Client: The target is a DUF4333 domain-containing protein from Microlunatus: MNTAVMNAADQPVIAWPKITATLGTGAEQTVEGTLVINGVPHRCRAASTDLLRTGMIAKCTATAIMLGRPVRVEVIEAVQTDDRAPSQSWTLAVRPDGIVQELDSRGRIVGTGDDLLSIEGPCRGCGISTPVTSTRCTSCGTAEPLAVAADQQR

The starting minibinder is: NFKFKSLEELVEFLRENGLEVDSFLEYIEEAGIDPNNQKQMKKVLEQIIMLAPPDVARKMKKKYFGQ

Backbone model:
């Protein structure tokens, strides 16, 4: 039996706003990506693909919280030997509670989601493990503790 | 004072300002949003504003909320 809080297995996750996450391009010591939300690009940079992915999920989680429902995220991860196009893609649901679930080609959640936990990552201010739902680190007070936004260097 | 005229006018505005339209129209249809329901459309427009770049958000606040 599906609960009213969980997205039913036969219901597609709503695809608005359109969200696209592109990962895997960057310099030797960092990875870069772009998160496009409703046509608006947000450049991202992190020390590792895991940090980049978690930070992008945090921003999608904030969007889901604002909308009060899951959002659909199309993910493109590039495997770069040169400047070639991305080689792998898949579709995720990012929920307001920070749980991430894979979607099938029709936008429906794959699996039950039972026992899934909110995605966590290290706070950029102090390193403590922090849920993607957090707007402020509970240990050190850092705002946006998982943020990976990249600013222009000059 | 919320000033919403029509979905067609909103779609033209979104396209002119570089915001995504196709998934928006699918959402309106799938969620059963009634464009004649001012309360529902006010909520929709507030969400669009929160997702928009600052310059577009300012235009929308003036155009649809008289700000």
């Amino acid at each position: 039996m599906n609960t009213a809080v969980m997205n039913a297995a036969d219901q597609p996750v709503i695809a608005w706003p359109k969200i696209t996450a592109t990962l895997g391009t960057g310099a030797e010591q960092t990875v870069e990506g772009t998160l496009v939300i409703n046509g608006v690009p947000h450049r991202c940079r992190a020390a590792s693909t895991d940090l980049l992915r978690t930070g992008m999920i945090a921003k999608c989680t904030a969007t889901a919280i604002m909308l009060g429902r899951p959002v659909r995220v199309e993910v493109i991860e590039a495997v770069q030997t040169d400047d070639r196009a991305p080689s792998q893609s898949w579709t995720l649901a990012v929920r307001p509670d920070g749980i991430v679930q894979e979607l099938d080609s029709r936008g429906r959640i794959v699996g039950t989601g039972d026992d899934l936990l909110s995605i966590e990552g290290p706070c950029r201010g102090c390193g403590i493990s922090t849920p993607v739902t957090s707007t402020r680190c509970t240990s050190c007070g850092t705002a946006e503790p998982l943020a990976v936004a990249a600013d222009q260097q000059r | 004072n919320f000033k919403f005229k029509s979905l067609e006018e909103l779609v033209e505005f979104l396209r002119e300002n570089g915001l995504e339209v196709d998934s928006f129209l699918e959402y309106i249809e799938e969620a059963g949003i009634d464009p004649n329901n001012q309360k529902q459309m006010k909520k929709v427009l507030e969400q669009i504003i929160m997702l928009a770049p600052p310059d577009v958000a300012r235009k929308m606040k003036k155009k649809y909320f008289g700000q």

Consultant: Every structure and binding outcome here is computed, not measured.

Client: The first round mutates the binder with S23T/E30Q/I48V. S23 and I48 rest on target W16, while E30 has no steady contact. Does this favour or disfavour binding?

Consultant: It favours predicted binding, giving a new best design so far. T23 touches target A15 as well as W16, V48 stays on W16, and Q30 meets I14 and hydrogen-bonds to the P12 backbone. Binder L51 gains target N38, while binder E20 loses target K18. The wider grip around W16 may help, but no single mutation can be credited.

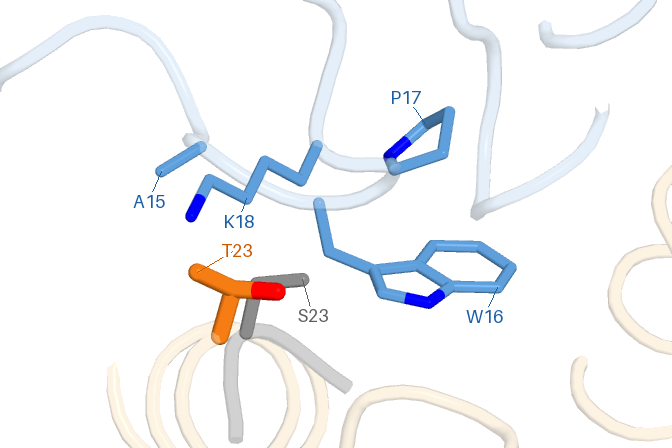
S23T beside target A15, W16, P17 and K18, with the old side chain gray, the new orange and target residues blue. Throughout, dashed lines are the polar contacts of just the one model drawn; a bond that most other predictions lack is treated as absent in the text.

Client: N17H/A31Q changes two helix residues with no steady target contact. True or false: binding changes very little from the best design so far.

Consultant: False; predicted binding improves, and both mutations carry forward. H17 makes no steady contact, and Q31 only grazes target I14, which binder Q30 no longer lies against. Binder E20 regains target K18 and meets N38, with a hydrogen bond between their backbones. A better-seated binder loop may explain the gain.

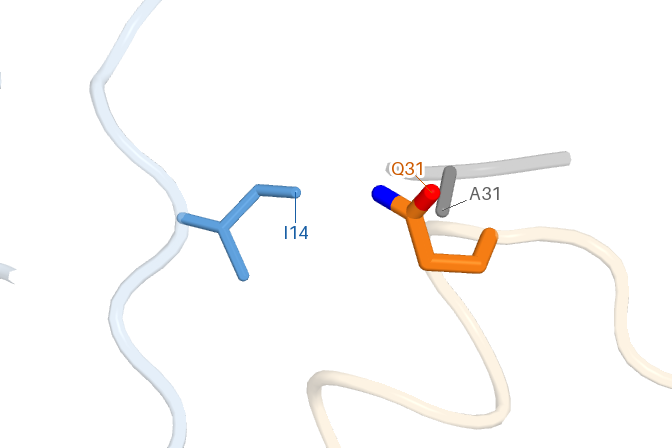
A31Q near target I14.

Client: In helix 2, Y27 covers target I14 and W16; in helix 3, V48 touches W16. Is Y27V/V48I an improvement?

Consultant: No, it's a large predicted step backward. V27 touches target I14, A15 and W16, and I48 keeps W16, so no partner is lost. Valine probably covers this nonpolar patch less well than a broad ring, though V48I may share the blame.

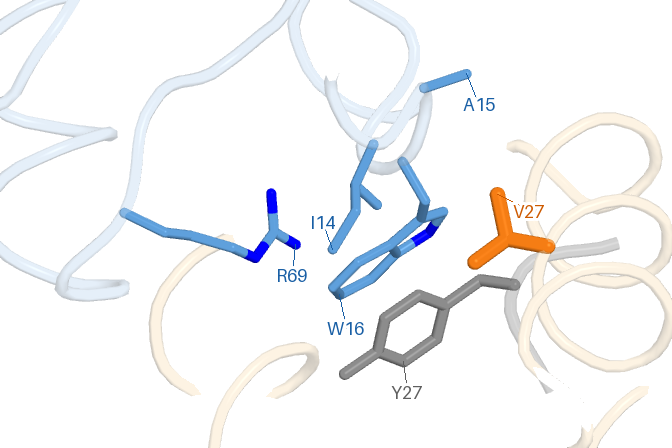
Y27V with target I14, A15, W16 and R69.

Client: Y27N/Q31R replaces that same ring and the glutamine grazing target I14. Is the binder likely to be stickier?

Consultant: No, it is predicted to be far less sticky, with no reliable placement on the target. Small, polar asparagine is probably a poor cover for target I14 and W16, and arginine's part is unclear.

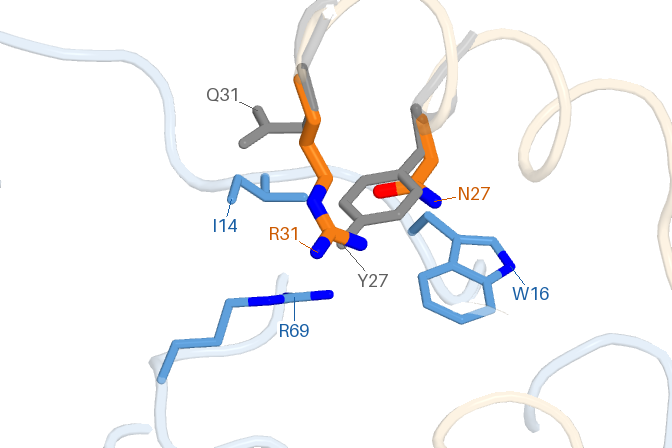
Y27N/Q31R laid onto the earlier pose, with target I14, W16 and R69.

Client: Does E20D/Q31E/Q47K favour or disfavour binding? E20 holds target K18 and N38, Q31 grazes I14, and Q47 lies against W16 and L67.

Consultant: It strongly disfavours predicted binding. D20 loses target N38, backbone hydrogen bond included, and only brushes K18. Binder E31 and Q30 touch target I14, and K47 keeps W16 and L67. The shorter acid may loosen the loop, and lysine's charge may suit its nonpolar partners poorly.

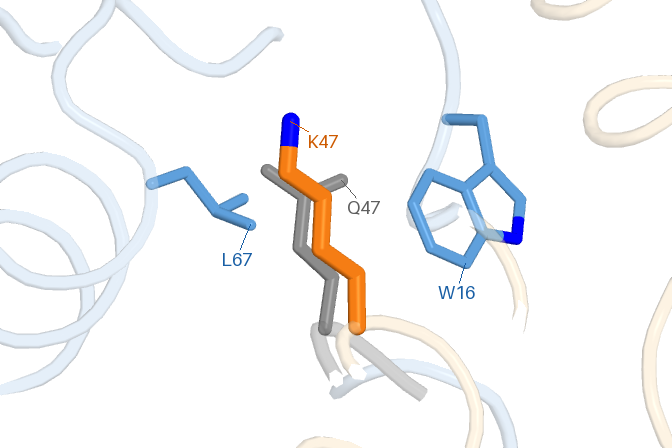
Q47K with target W16 and L67.

Client: F24 rests on target W16, and Q31 skims I14. True or false: F24Y/Q31R changes binding very little.

Consultant: False; predicted binding deteriorates sharply, and no dependable complex emerges. The added hydroxyl may not fit beside target W16, but Q31R has now featured in two large losses and could be responsible.

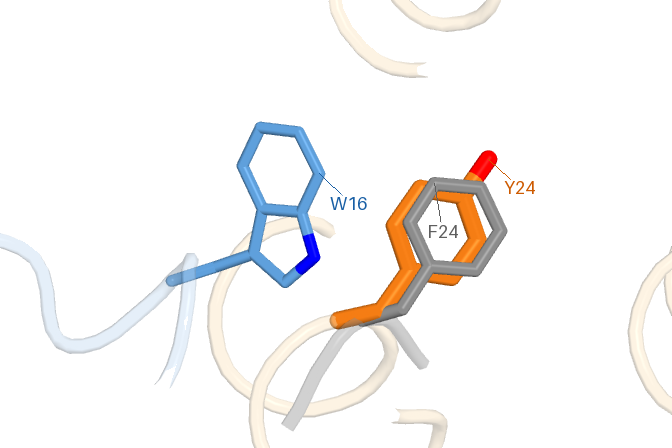
F24Y beside target W16.

Client: Is F24P/Y27K/M50A an improvement? F24 touches target W16, Y27 touches I14 and W16, and M50 touches M66.

Consultant: No, it's predicted to be a major step backward, and the binder's position becomes uncertain. Losing two rings and a methionine likely strips away much of the nonpolar face, and proline may disrupt helix 2.

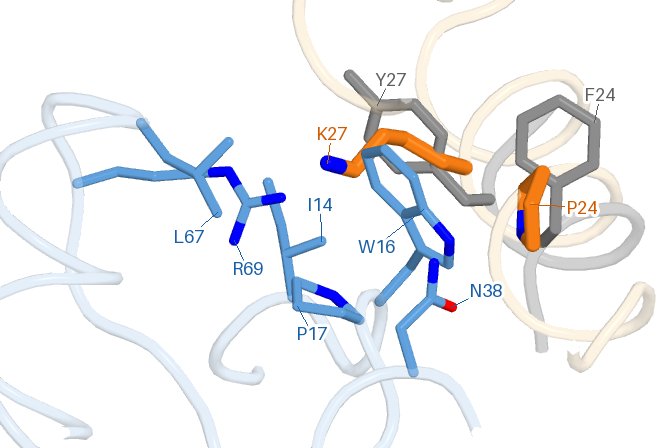
Y27K and F24P laid onto the earlier pose, with target I14, W16, P17, N38, L67 and R69.

Client: T23 now meets target A15, W16 and K18; L51 meets W16, P17 and N38; P53 meets V40. Is T23L/L51A/P53M likely to be stickier?

Consultant: No, likely far less sticky, as the prediction finds no convincing arrangement. Alanine probably cannot fill leucine's space, and replacing the rigid proline may loosen the loop after helix 3.

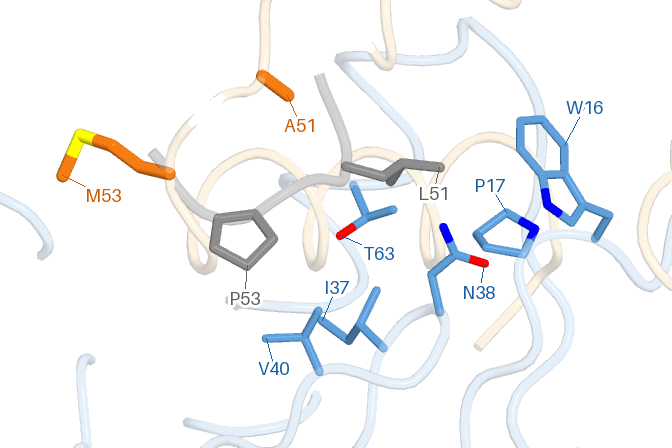
L51A and P53M laid onto the earlier pose, with target W16, P17, I37, N38, V40 and T63.

Client: Comment on E20G/F24W/Q47E. E20 sits against target K18 and N38, F24 against W16, and Q47 against W16 and L67.

Consultant: It heavily disfavours predicted binding and leaves the docking unresolved. Glycine removes an acid beside target K18, tryptophan may be too bulky, and glutamate brings charge to a nonpolar patch. Any could matter.

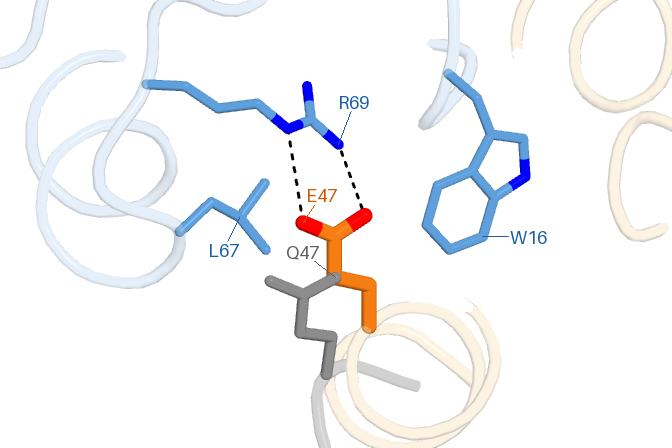
Q47E with target W16, L67 and R69.

Client: E20D/F24L/Q47G alters those same residues facing target K18, N38, W16 and L67. True or false: binding changes very little.

Consultant: False; predicted binding deteriorates greatly. D20 keeps target N38 and the backbone hydrogen bond but loses K18. L24 still touches W16, while G47 hardly reaches it and loses L67. Three smaller residues likely leave the interface underfilled, and keeping that hydrogen bond is not enough.

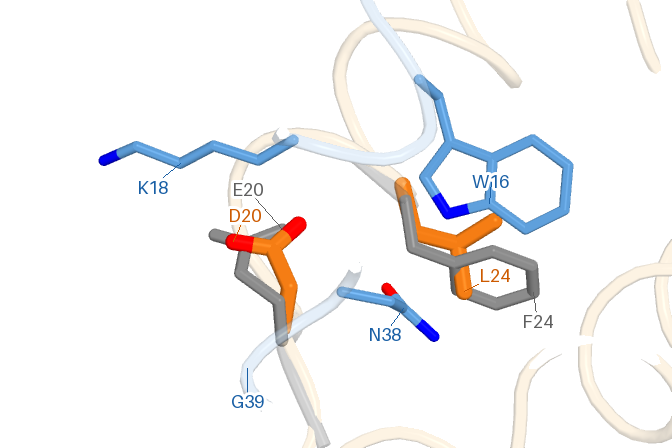
E20D and F24L with target W16, K18, N38 and G39.

Client: In helix 3, Q47 touches target W16 and L67, M50 touches M66, and L51 touches W16, P17 and N38. Is Q47L/M50V/L51F an improvement?

Consultant: No, the prediction is a big step backward. L47 and V50 keep their partners. F51 adds target I37, T63, M66 and L67 and a backbone hydrogen bond with N38, and binder Q31 settles on target I14. However, binder E20 loses target N38, and binder T23 loses target K18. The bulky ring may shift the binder at those contacts' expense.

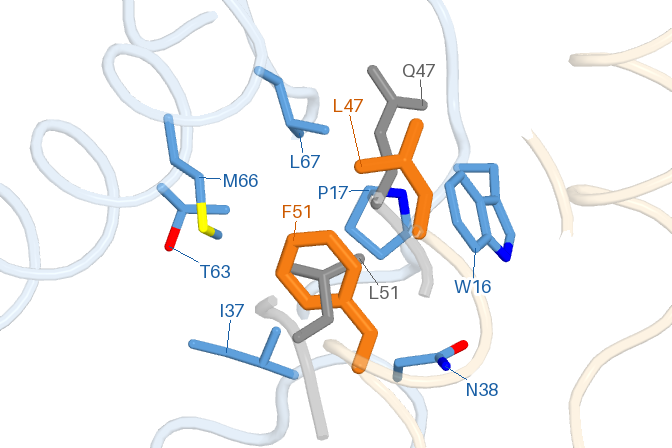
L51F and Q47L with target W16, P17, I37, N38, T63, M66 and L67.

Client: G18 brushes target N38 and G39, T23 meets A15, W16 and K18, and L51 meets W16, P17 and N38. Is G18A/T23V/L51F likely to be stickier?

Consultant: No, it is expected to be much less sticky. A18 has no steady contact, V23 loses target K18, and F51 trades W16 for T63, M66 and L67. Binder Q31 again settles on target I14. Both L51F variants lose binder E20's backbone hydrogen bond to target N38, which suggests crowding without proving it.

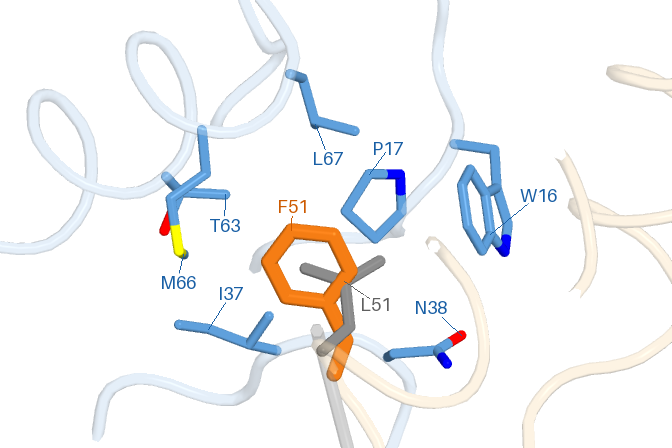
L51F with target W16, P17, I37, N38, T63, M66 and L67.

Client: Does L19Y/Q47V/V48Y favour or disfavour binding? L19 skims target N38 and V40, Q47 touches W16 and L67, and V48 touches W16.

Consultant: It does neither in the prediction, so the best design so far stands. Y19 rests on target N38 and V40, V47 adds M66, and Y48 hydrogen-bonds to W16 and reaches N38. Binder Q31, V44 and M50 gain packing with target I14, W16 and T63, respectively. But binder E20 stops resting on target K18 and N38, and binder L51 leaves target W16. Gains and losses seem to cancel.

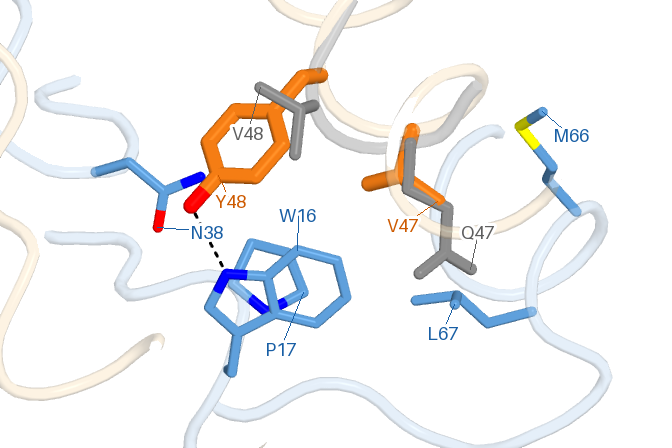
Q47V and V48Y, with the old binder laid onto the new pose, beside target W16, P17, N38, M66 and L67.

Client: F24 touches target W16, L51 touches W16, P17 and N38, and P53 touches V40. True or false: F24Y/L51S/P53N changes binding very little.

Consultant: False; predicted binding falls steeply, with no trustworthy placement. All three mutations put polar groups where nonpolar side chains meet the target, probably making these surfaces costlier to bury.

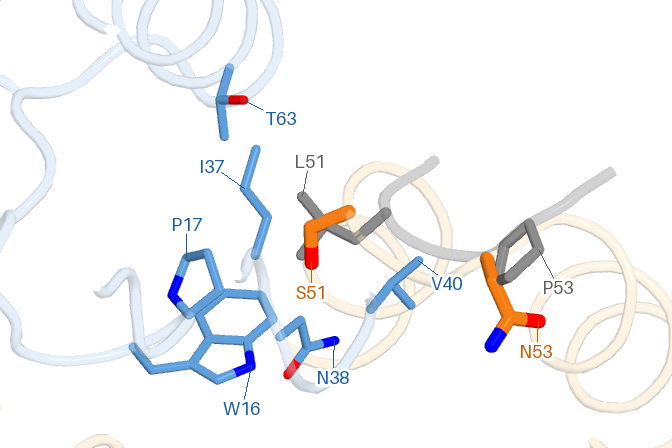
L51S and P53N with target W16, P17, I37, N38, V40 and T63.

Client: Is F24T/M50S/L51P an improvement? F24 and L51 share target W16, L51 also meets P17 and N38, and M50 meets M66.

Consultant: No, it's a large predicted setback, and the complex is poorly defined. Threonine and serine offer little nonpolar surface, and proline may distort the end of helix 3.

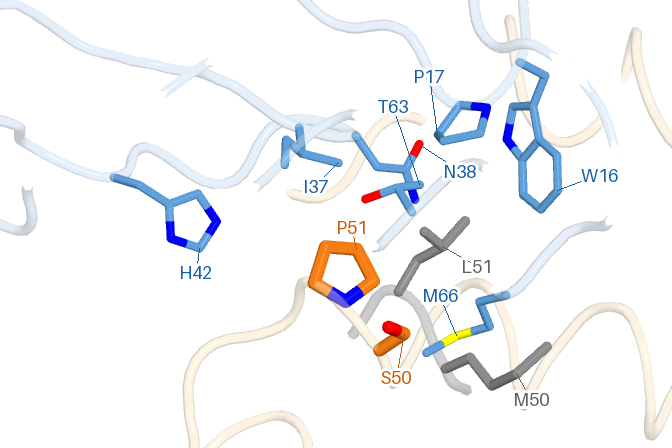
L51P and M50S with target W16, P17, I37, N38, H42, T63 and M66.

Client: L19 grazes target N38 and V40, E20 holds K18 and N38, and F24 rests on W16. Is L19F/E20N/F24G likely to be stickier?

Consultant: No, it is modelled as far less sticky, without a credible docking position. A ring at binder position 19 appears in the on-par L19Y variant, so losing the F24 ring or the E20 charge seems the likelier cause.

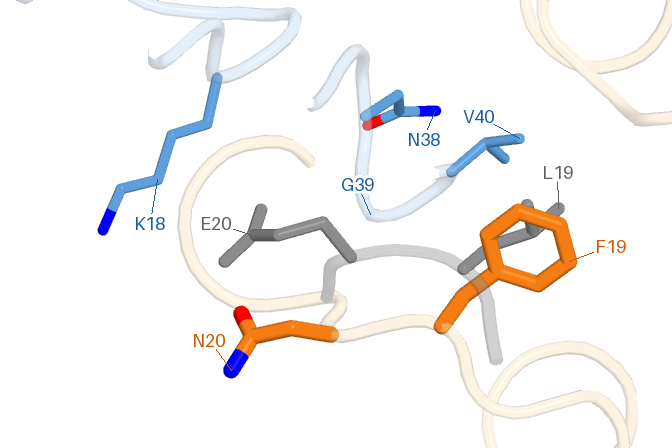
E20N and L19F with target K18, N38, G39 and V40.

Client: Comment on F4Y/L14Q/I49V. None of the three old residues steadily touches the target.

Consultant: It favours predicted binding, and all three carry forward. The new residues make no steady target contact either, though binder Q31 now rests on target I14. The contacts hardly explain the gain; a subtle adjustment of the binder's fold is possible.

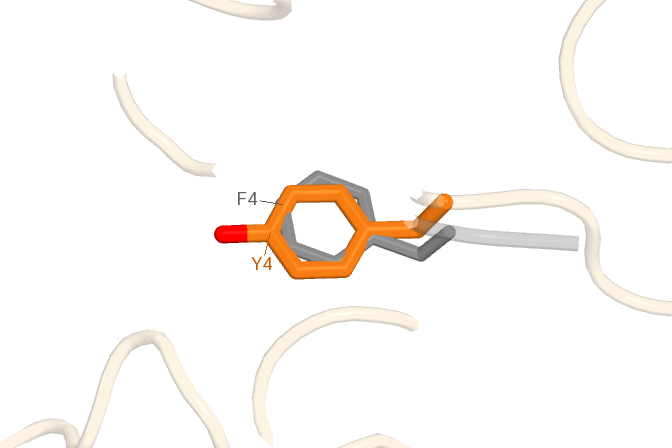
F4Y, with no target residue close enough to be drawn.

Client: Which design is best overall?

Consultant: The one combining S23T/E30Q/I48V, N17H/A31Q and F4Y/L14Q/I49V. It is predicted to bind far better than the start, with a confidently modelled interface. Its sequence is: NFKYKSLEELVEFQREHGLEVDTFLEYIEQQGIDPNNQKQMKKVLEQVVMLAPPDVARKMKKKYFGQ

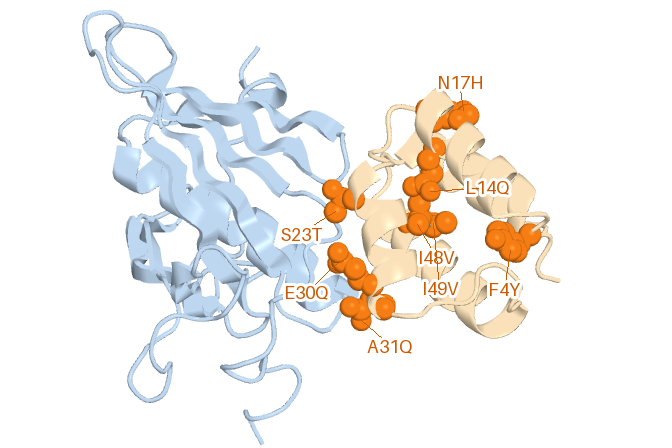
The final complex, with the target pale blue, the binder pale orange and side chains changed from the start as orange spheres.

Client: What does this target want from a binder?

Consultant: The predictions favour enclosing target W16, here with binder T23, F24, Y27, Q47, V48 and L51. They favour phenylalanine at 24, tyrosine at 27 to cover target I14 too, and a mid-sized leucine at 51 reaching target P17 and N38. Uncharged residues seem to suit 47, and 48 may accept more bulk.

Around the edge, they favour binder E20 against target K18 and backbone-bonded to N38, a small T23 reaching A15 and K18, Q31 on I14, M50 on M66 and P53 on V40.

They argue against losing the rings at 24 and 27, shortening E20, placing charge at 31 or 47, adding helix prolines, and shrinking or enlarging L51. Mutations always come in groups here, so each preference is an inference. Extra contacts alone do not ensure better predicted binding when they displace existing ones.